# Designing a minibinder against an archaeal Mrr domain protein

How can a small helical protein grip a surface that is both greasy and charged? The target, an archaeal protein containing a type IV Mrr restriction endonuclease domain, presents a largely helical site where valine and phenylalanine side chains lie among arginines, a lysine and other polar groups. A binder must cover the former without stranding the latter.

Target sequence: MSLGKTDAEKNLYELTKTMLLKKQLKLIEKPDELILRGKSGKKWKFDLIVQNDNSEKFGIFVKDWKREISVTQLRQLNKACRDIDEIAGGILVCNQITSFAEDFSEHFGVQILSRGRLVSKLRNYNYNY

Starting binder: QEFKELKRRFYEILSYYEDSSEAIKALRELLDEFAGFIDSPEIEELMKYIRRVIEELKEELQQ

Modelled complex:
Amino acid sequence: MSLGKTDAEKNLYELTKTMLLKKQLKLIEKPDELILRGKSGKKWKFDLIVQNDNSEKFGIFVKDWKREISVTQLRQLNKACRDIDEIAGGILVCNQITSFAEDFSEHFGVQILSRGRLVSKLRNYNYNY
Amino acid sequence: QEFKELKRRFYEILSYYEDSSEAIKALRELLDEFAGFIDSPEIEELMKYIRRVIEELKEELQQ
Repeated sequence: MSLGKTDAEKNLYELTKTMLLKKQLKLIEKPDELILRGKSGKKWKFDLIVQNDNSEKFGIFVKDWKREISVTQLRQLNKACRDIDEIAGGILVCNQITSFAEDFSEHFGVQILSRGRLVSKLRNYNYNY
Repeated sequence: QEFKELKRRFYEILSYYEDSSEAIKALRELLDEFAGFIDSPEIEELMKYIRRVIEELKEELQQ
């Protein structure tokens, strides 16, 4: 059965955008708005920035890799969020996650969102619609 | 017990040291500290992962 096949085979970045838009969050995608200067003077580039109803901004890294992401990617996202006052938190979107990376995200308040969870959320959202 | 402590120390080091060269040094010291606890598969797996993270951090410094 090909149920969910199109979503499962889509570019991870496009799946992320689709999910965020269905949640009616304000999406910041303009390249100039995705590069933010931190307190350290360093410039950080996000793949997306989303804004919730409380005007809180969340920085998003999208790692569309076949292999598992490492805690080092989460560390970089955490460092970016701590360096930028206007960023309230971070979300790392990936295809595969290890238990170590999952533990790290819980430990430091950085969220991980896997492709499987994205596809599941989109299927359930459309189905309940 | 020792697995949870090693894991806690690992994540603390990664969080505390923004300088990757200092993080590498601290991770190596952590591995040395736990070298005698290799009779647990979960500790061995985590120490292997930490060594991989050290290599990734070294690669970051070379760029």

The binder has 63 residues, so every higher number below belongs to the target. All structures and outcomes here come from modelling, with no experiment behind them.

## Leucine 57 to lysine

Leu57, in the binder's third helix, rests against target Thr72. How does lysine fare there?

It is predicted to diminish binding sharply, and no reliable complex emerges. A charge probably suits this nonpolar packing position poorly.

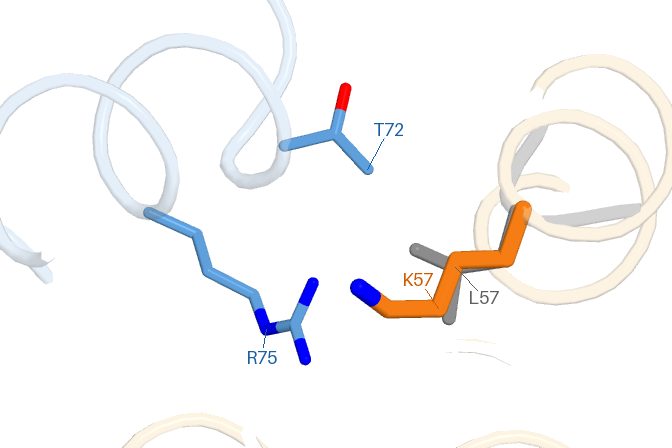
Leucine 57 to lysine, overlaid on the earlier pose near Thr72 and Arg75, with the old side chain gray, the new one orange and target residues blue. Here and below, any dashes link polar atoms that lie close in one sampled model; the text follows the consensus of the predictions, so the two can differ.

## Serine 21 to glutamate

Ser21, in the second helix, makes no lasting target contact. What does glutamate change?

The score is essentially level, and the starting sequence remains the working design. Glu21 also stays clear of the target, though binder Glu18 loses its salt bridge to Arg82.

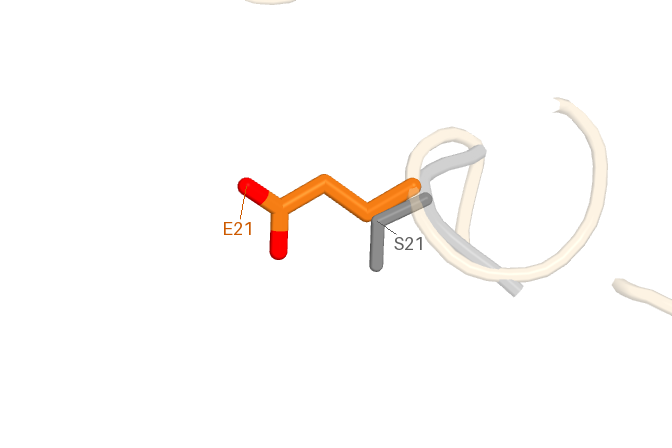
Serine 21 to glutamate, with no target residue close enough to draw.

## Tyrosine 11 to tryptophan, glutamate 18 to glycine

First-helix Tyr11 hydrogen-bonds to the Phe100 backbone and lies against Asp103 and Phe104. Loop residue Glu18 pairs with Arg82, and its backbone bonds to Arg75 and Lys79. What follows from replacing both?

The variant is expected to be a much weaker binder, with no dependable pose. Tryptophan lacks the hydroxyl and glycine may loosen the loop; either could be responsible.

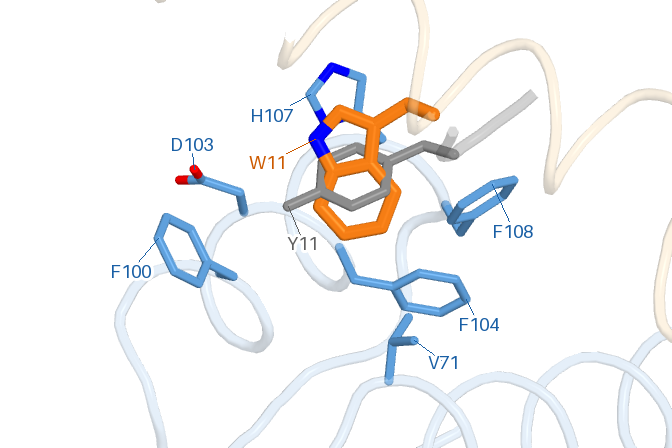
Tyrosine 11 to tryptophan near Phe100, Asp103 and Phe104.

## Serine 15 to tyrosine

Ser15, in the first helix, touches target Phe108. What does an aromatic ring do here?

It is predicted to boost binding, and this becomes the working design. Tyr15 keeps Phe108, reaches Asn78 and Arg82, and hydrogen-bonds to Arg82 through its backbone. The ring plausibly covers surface that serine leaves exposed.

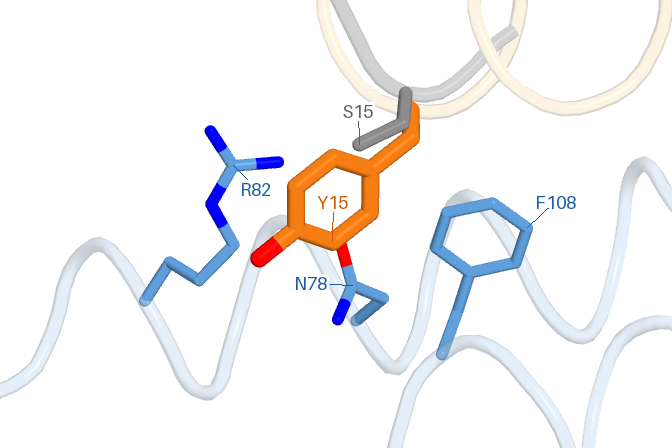
Serine 15 to tyrosine near Asn78, Arg82 and Phe108.

## Glutamate 12 to tyrosine, alanine 23 to leucine, glutamate 56 to lysine

Glu12 grazes Phe108 and Ala23 grazes Arg75, while third-helix Glu56 hydrogen-bonds to Ser70 and Thr72. How do these substitutions fare together?

The variant is far inferior by the score, and its placement is uncertain. Reversing a charge near target Arg67 is a plausible cause, though not an isolated one.

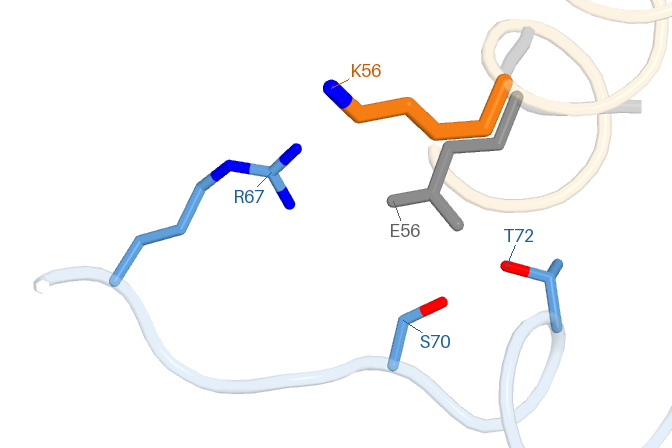
Glutamate 56 to lysine, overlaid on the earlier pose near Arg67, Ser70 and Thr72.

## Tyrosine 15 to proline

Tyr15 spans Asn78, Arg82 and Phe108. What happens with proline?

Predicted binding diminishes greatly. Pro15 touches Phe104 and Phe108 but loses Asn78 and Arg82, while binder Tyr11 trades Phe108 for His107. Lacking an amide hydrogen, proline probably also distorts the helix.

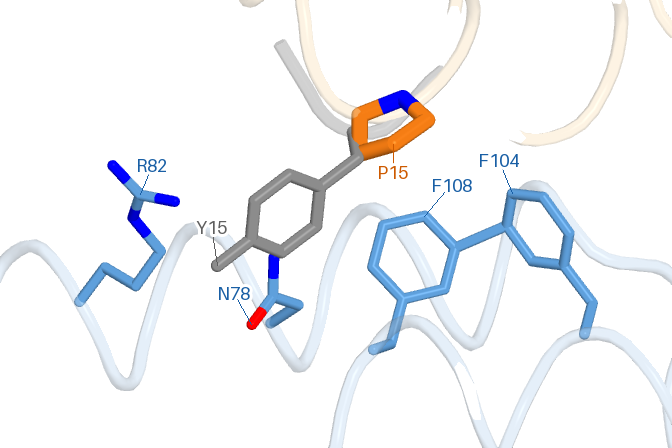
Tyrosine 15 to proline near Asn78, Arg82, Phe104 and Phe108.

## Glutamate 18 to glutamine

Glu18 offers its charge to Arg82 and its backbone to Arg75 and Lys79. Does neutralizing it matter?

Expected binding hardly moves, and the working design stands. Gln18 gives up the salt bridge but keeps the backbone bonds, suggesting that the charge is dispensable.

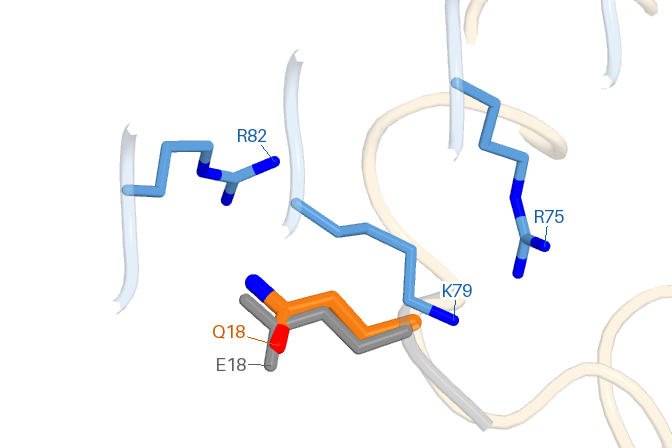
Glutamate 18 to glutamine near Arg75, Lys79 and Arg82.

## Phenylalanine 10 to lysine, leucine 14 to alanine, glutamate 60 to aspartate

In the first helix, Phe10 contacts Val71, and Leu14 contacts Val71, Arg75 and Phe104. Third-helix Glu60 hydrogen-bonds to Gln76. What is the combined effect?

A much weaker binder is expected, and no convincing pose appears. Stripping nonpolar cover from Val71 is a likely reason, but the substitutions cannot be separated.

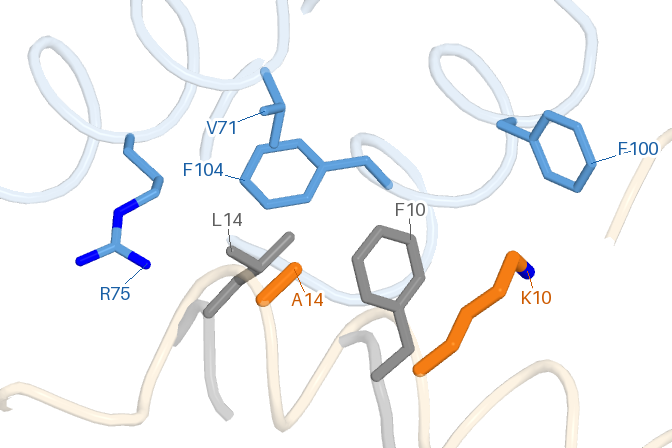
Leucine 14 to alanine and phenylalanine 10 to lysine near Val71, Arg75 and Phe104.

## Tyrosine 17 to isoleucine, glutamate 60 to leucine

Loop residue Tyr17 bonds to Arg75 through its backbone, and Glu60 bonds to Gln76. How do two aliphatic side chains compare?

The variant is superior by the score and becomes the working design. Ile17 keeps the backbone bond, and Leu60 lies against Gln76. Binder Tyr49 gains a hydrogen bond to Thr98, while Tyr15 and Leu57 lose some packing. The benefit may come from either substitution or the overall shift.

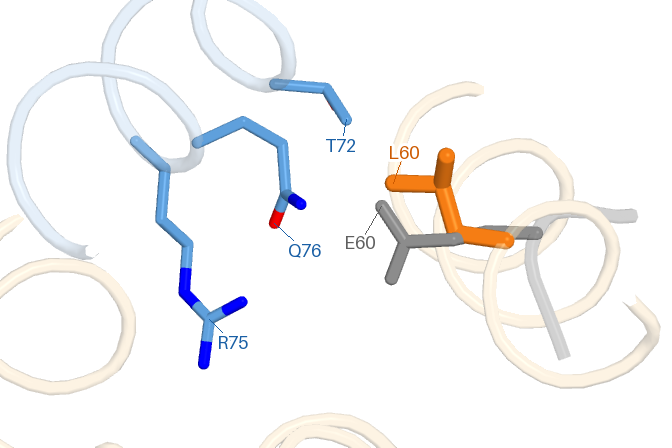
Glutamate 60 to leucine near Thr72, Arg75 and Gln76.

## Phenylalanine 10 to tyrosine

Phe10 sits against target Val71. What difference does a hydroxyl make?

It is predicted to diminish binding severely, leaving no trustworthy pose. The hydroxyl may be buried without a partner, or simply lack room.

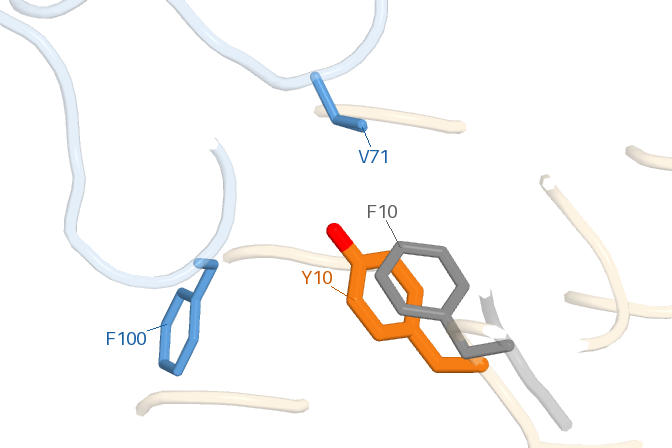
Phenylalanine 10 to tyrosine near Val71 and Phe100.

## Tyrosine 11 to glutamate, glutamate 45 to lysine

Tyr11 now bonds to Asp103 and the Phe100 backbone and covers Phe104 and Phe108. Third-helix Glu45 only brushes Phe100. What comes of changing both?

The variant is expected to be a weaker binder. Glu11 retains only Phe104, and Lys45 has no stable contact. Losing the ring and placing an acid near Asp103 probably both hurt, though Lys45 could contribute.

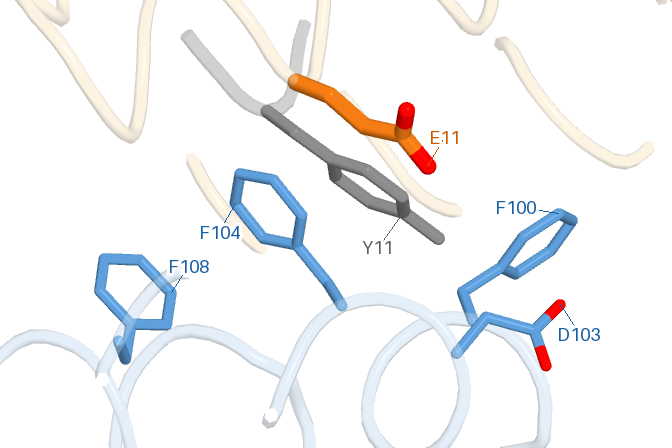
Tyrosine 11 to glutamate near Phe100, Asp103, Phe104 and Phe108.

## Aspartate 19 to glutamate, glutamate 56 to aspartate, leucine 57 to methionine

Loop residue Asp19 skims Arg75, and Leu57 skims Thr72 and Arg75. Glu56 pairs with Arg67 and bonds to Ser70 and Thr72. How do these conservative substitutions fare?

By the score, the variant is greatly inferior. Glu19 gains salt bridges to Arg75 and Lys79, Asp56 bonds to Gln73 instead of Thr72, and Met57 stays marginal. However, binder Phe10 loses Val71, Tyr11 its Phe100 bond, and Leu14 its Arg75 packing. New ion pairs apparently cannot offset a disturbed center.

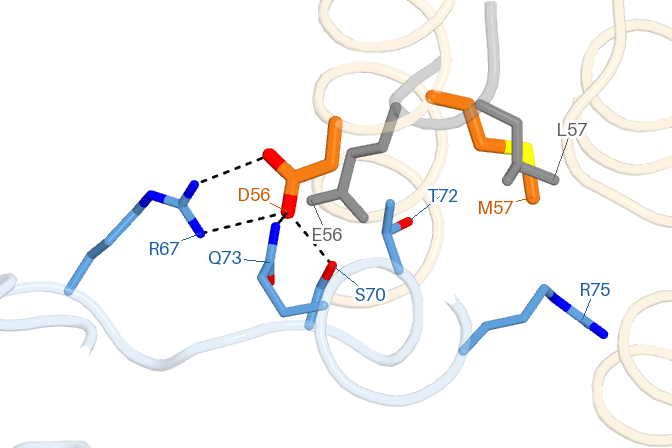
Glutamate 56 to aspartate and leucine 57 to methionine near Arg67, Ser70, Thr72 and Gln73.

## Leucine 14 to glycine, serine 20 to leucine, leucine 60 to glutamate

Leu14 contacts Val71 and Arg75, second-helix Ser20 hydrogen-bonds to Arg75, and Leu60 meets Gln76. What results from replacing them together?

Binding is predicted to diminish steeply, with no settled pose. Glycine probably leaves a cavity and weakens the helix, although the other substitutions also remove interacting side chains.

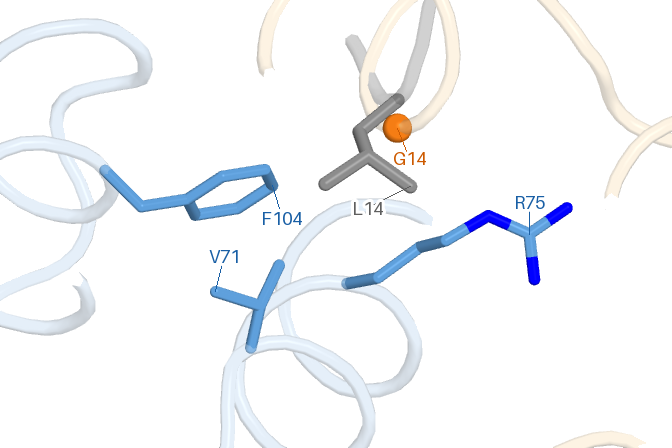
Leucine 14 to glycine near Val71, Arg75 and Phe104.

## Tyrosine 15 to tryptophan, leucine 60 to phenylalanine

Tyr15 touches Phe108 and bonds through its backbone to Arg82; Leu60 touches Gln76. What does extra bulk do?

The variant is inferior by the score. Trp15 adds Asn78 but loses the Arg82 bond, and Phe60 adds Thr72. These contacts do not clearly explain the decline.

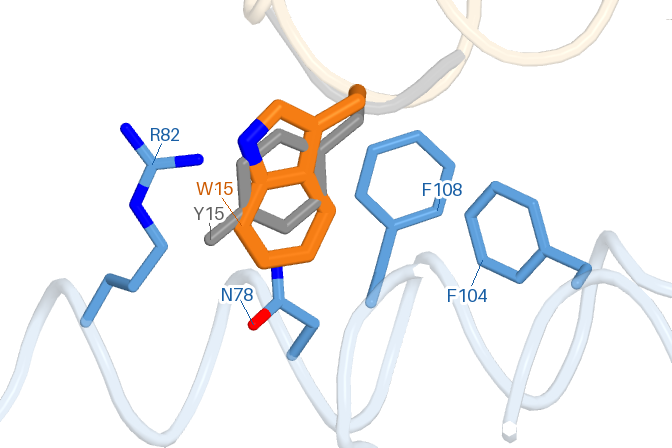
Tyrosine 15 to tryptophan near Asn78, Arg82 and Phe108.

## Leucine 14 to methionine, isoleucine 24 to valine, glutamate 45 to alanine

Leu14 lies against Val71 and Arg75, second-helix Ile24 has no regular target contact, and Glu45 brushes Phe100. How does this combination compare?

It is expected to be a stronger binder and becomes the working design. Met14 keeps leucine's contacts and also reaches Phe104, while Val24 and Ala45 stay off the target. Binder Tyr15 regains Asn78, Tyr16 meets Phe108, and Ser20 bonds to Lys79. Flexible methionine may fit better, but its contribution is not isolated.

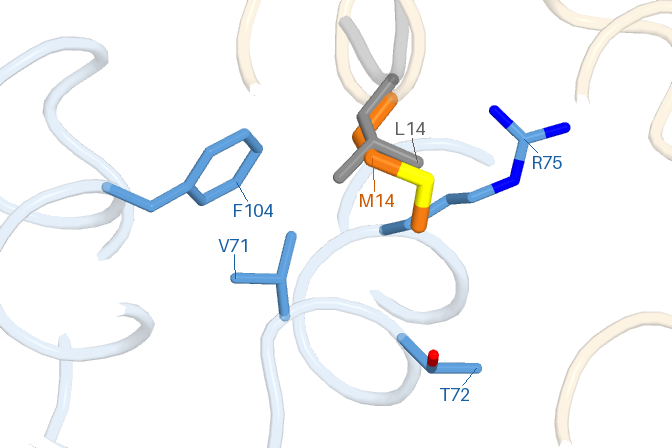
Leucine 14 to methionine near Val71, Arg75 and Phe104.

## Serine 20 to aspartate

Ser20 hydrogen-bonds to target Arg75 and Lys79. What does a negative charge change?

Predicted binding is about the same, so serine stays. Asp20 forms salt bridges with both, perhaps gaining only enough to repay the cost of shedding water.

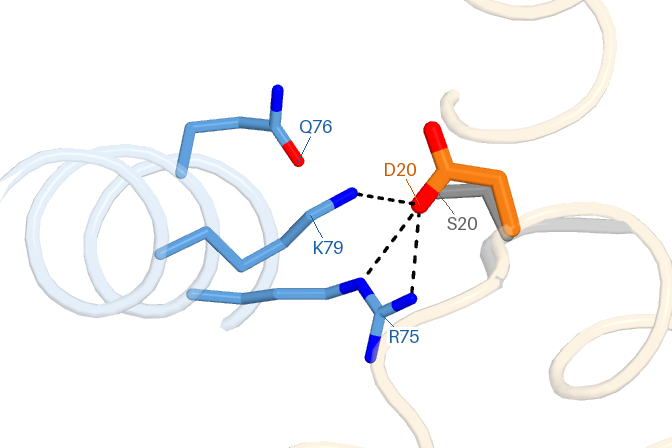
Serine 20 to aspartate near Arg75, Gln76 and Lys79.

## What this target wants

The best design carries Met14, Tyr15, Ile17, Val24, Ala45 and Leu60. It is far superior to the start by the score, with a confidently modelled interface.

Final binder: QEFKELKRRFYEIMYYIEDSSEAVKALRELLDEFAGFIDSPEIEALMKYIRRVIEELKELLQQ

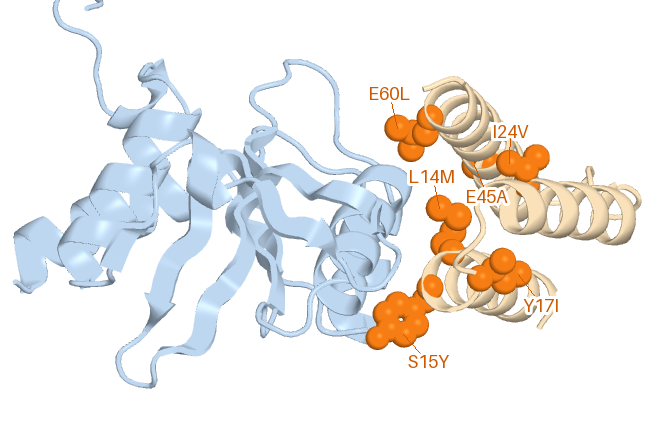
The final complex, with the target pale blue, the binder pale orange and side chains that differ from the start as orange spheres.

The predictions favor a closely fitted nonpolar center over target Val71, Phe104 and Phe108: binder phenylalanine at 10, tyrosine at 11 and 15, and methionine or leucine at 14. On the third helix, they favor retaining Glu56 beside Arg67, Ser70 and Thr72, with leucine at 57 and 60. Binder Lys7, Leu46 and Tyr49 also contact the target but are never varied.

Binder positions 17 and 18 hold Arg75 and Lys79 through the backbone, and position 20 accepts serine or aspartate. Salt bridges from 18 or 20 bring little predicted benefit. The models argue against polar additions at 10, lysine at 57 and proline at 15 and, less certainly because other substitutions accompany them, against small residues at 14 or a positive charge at 56.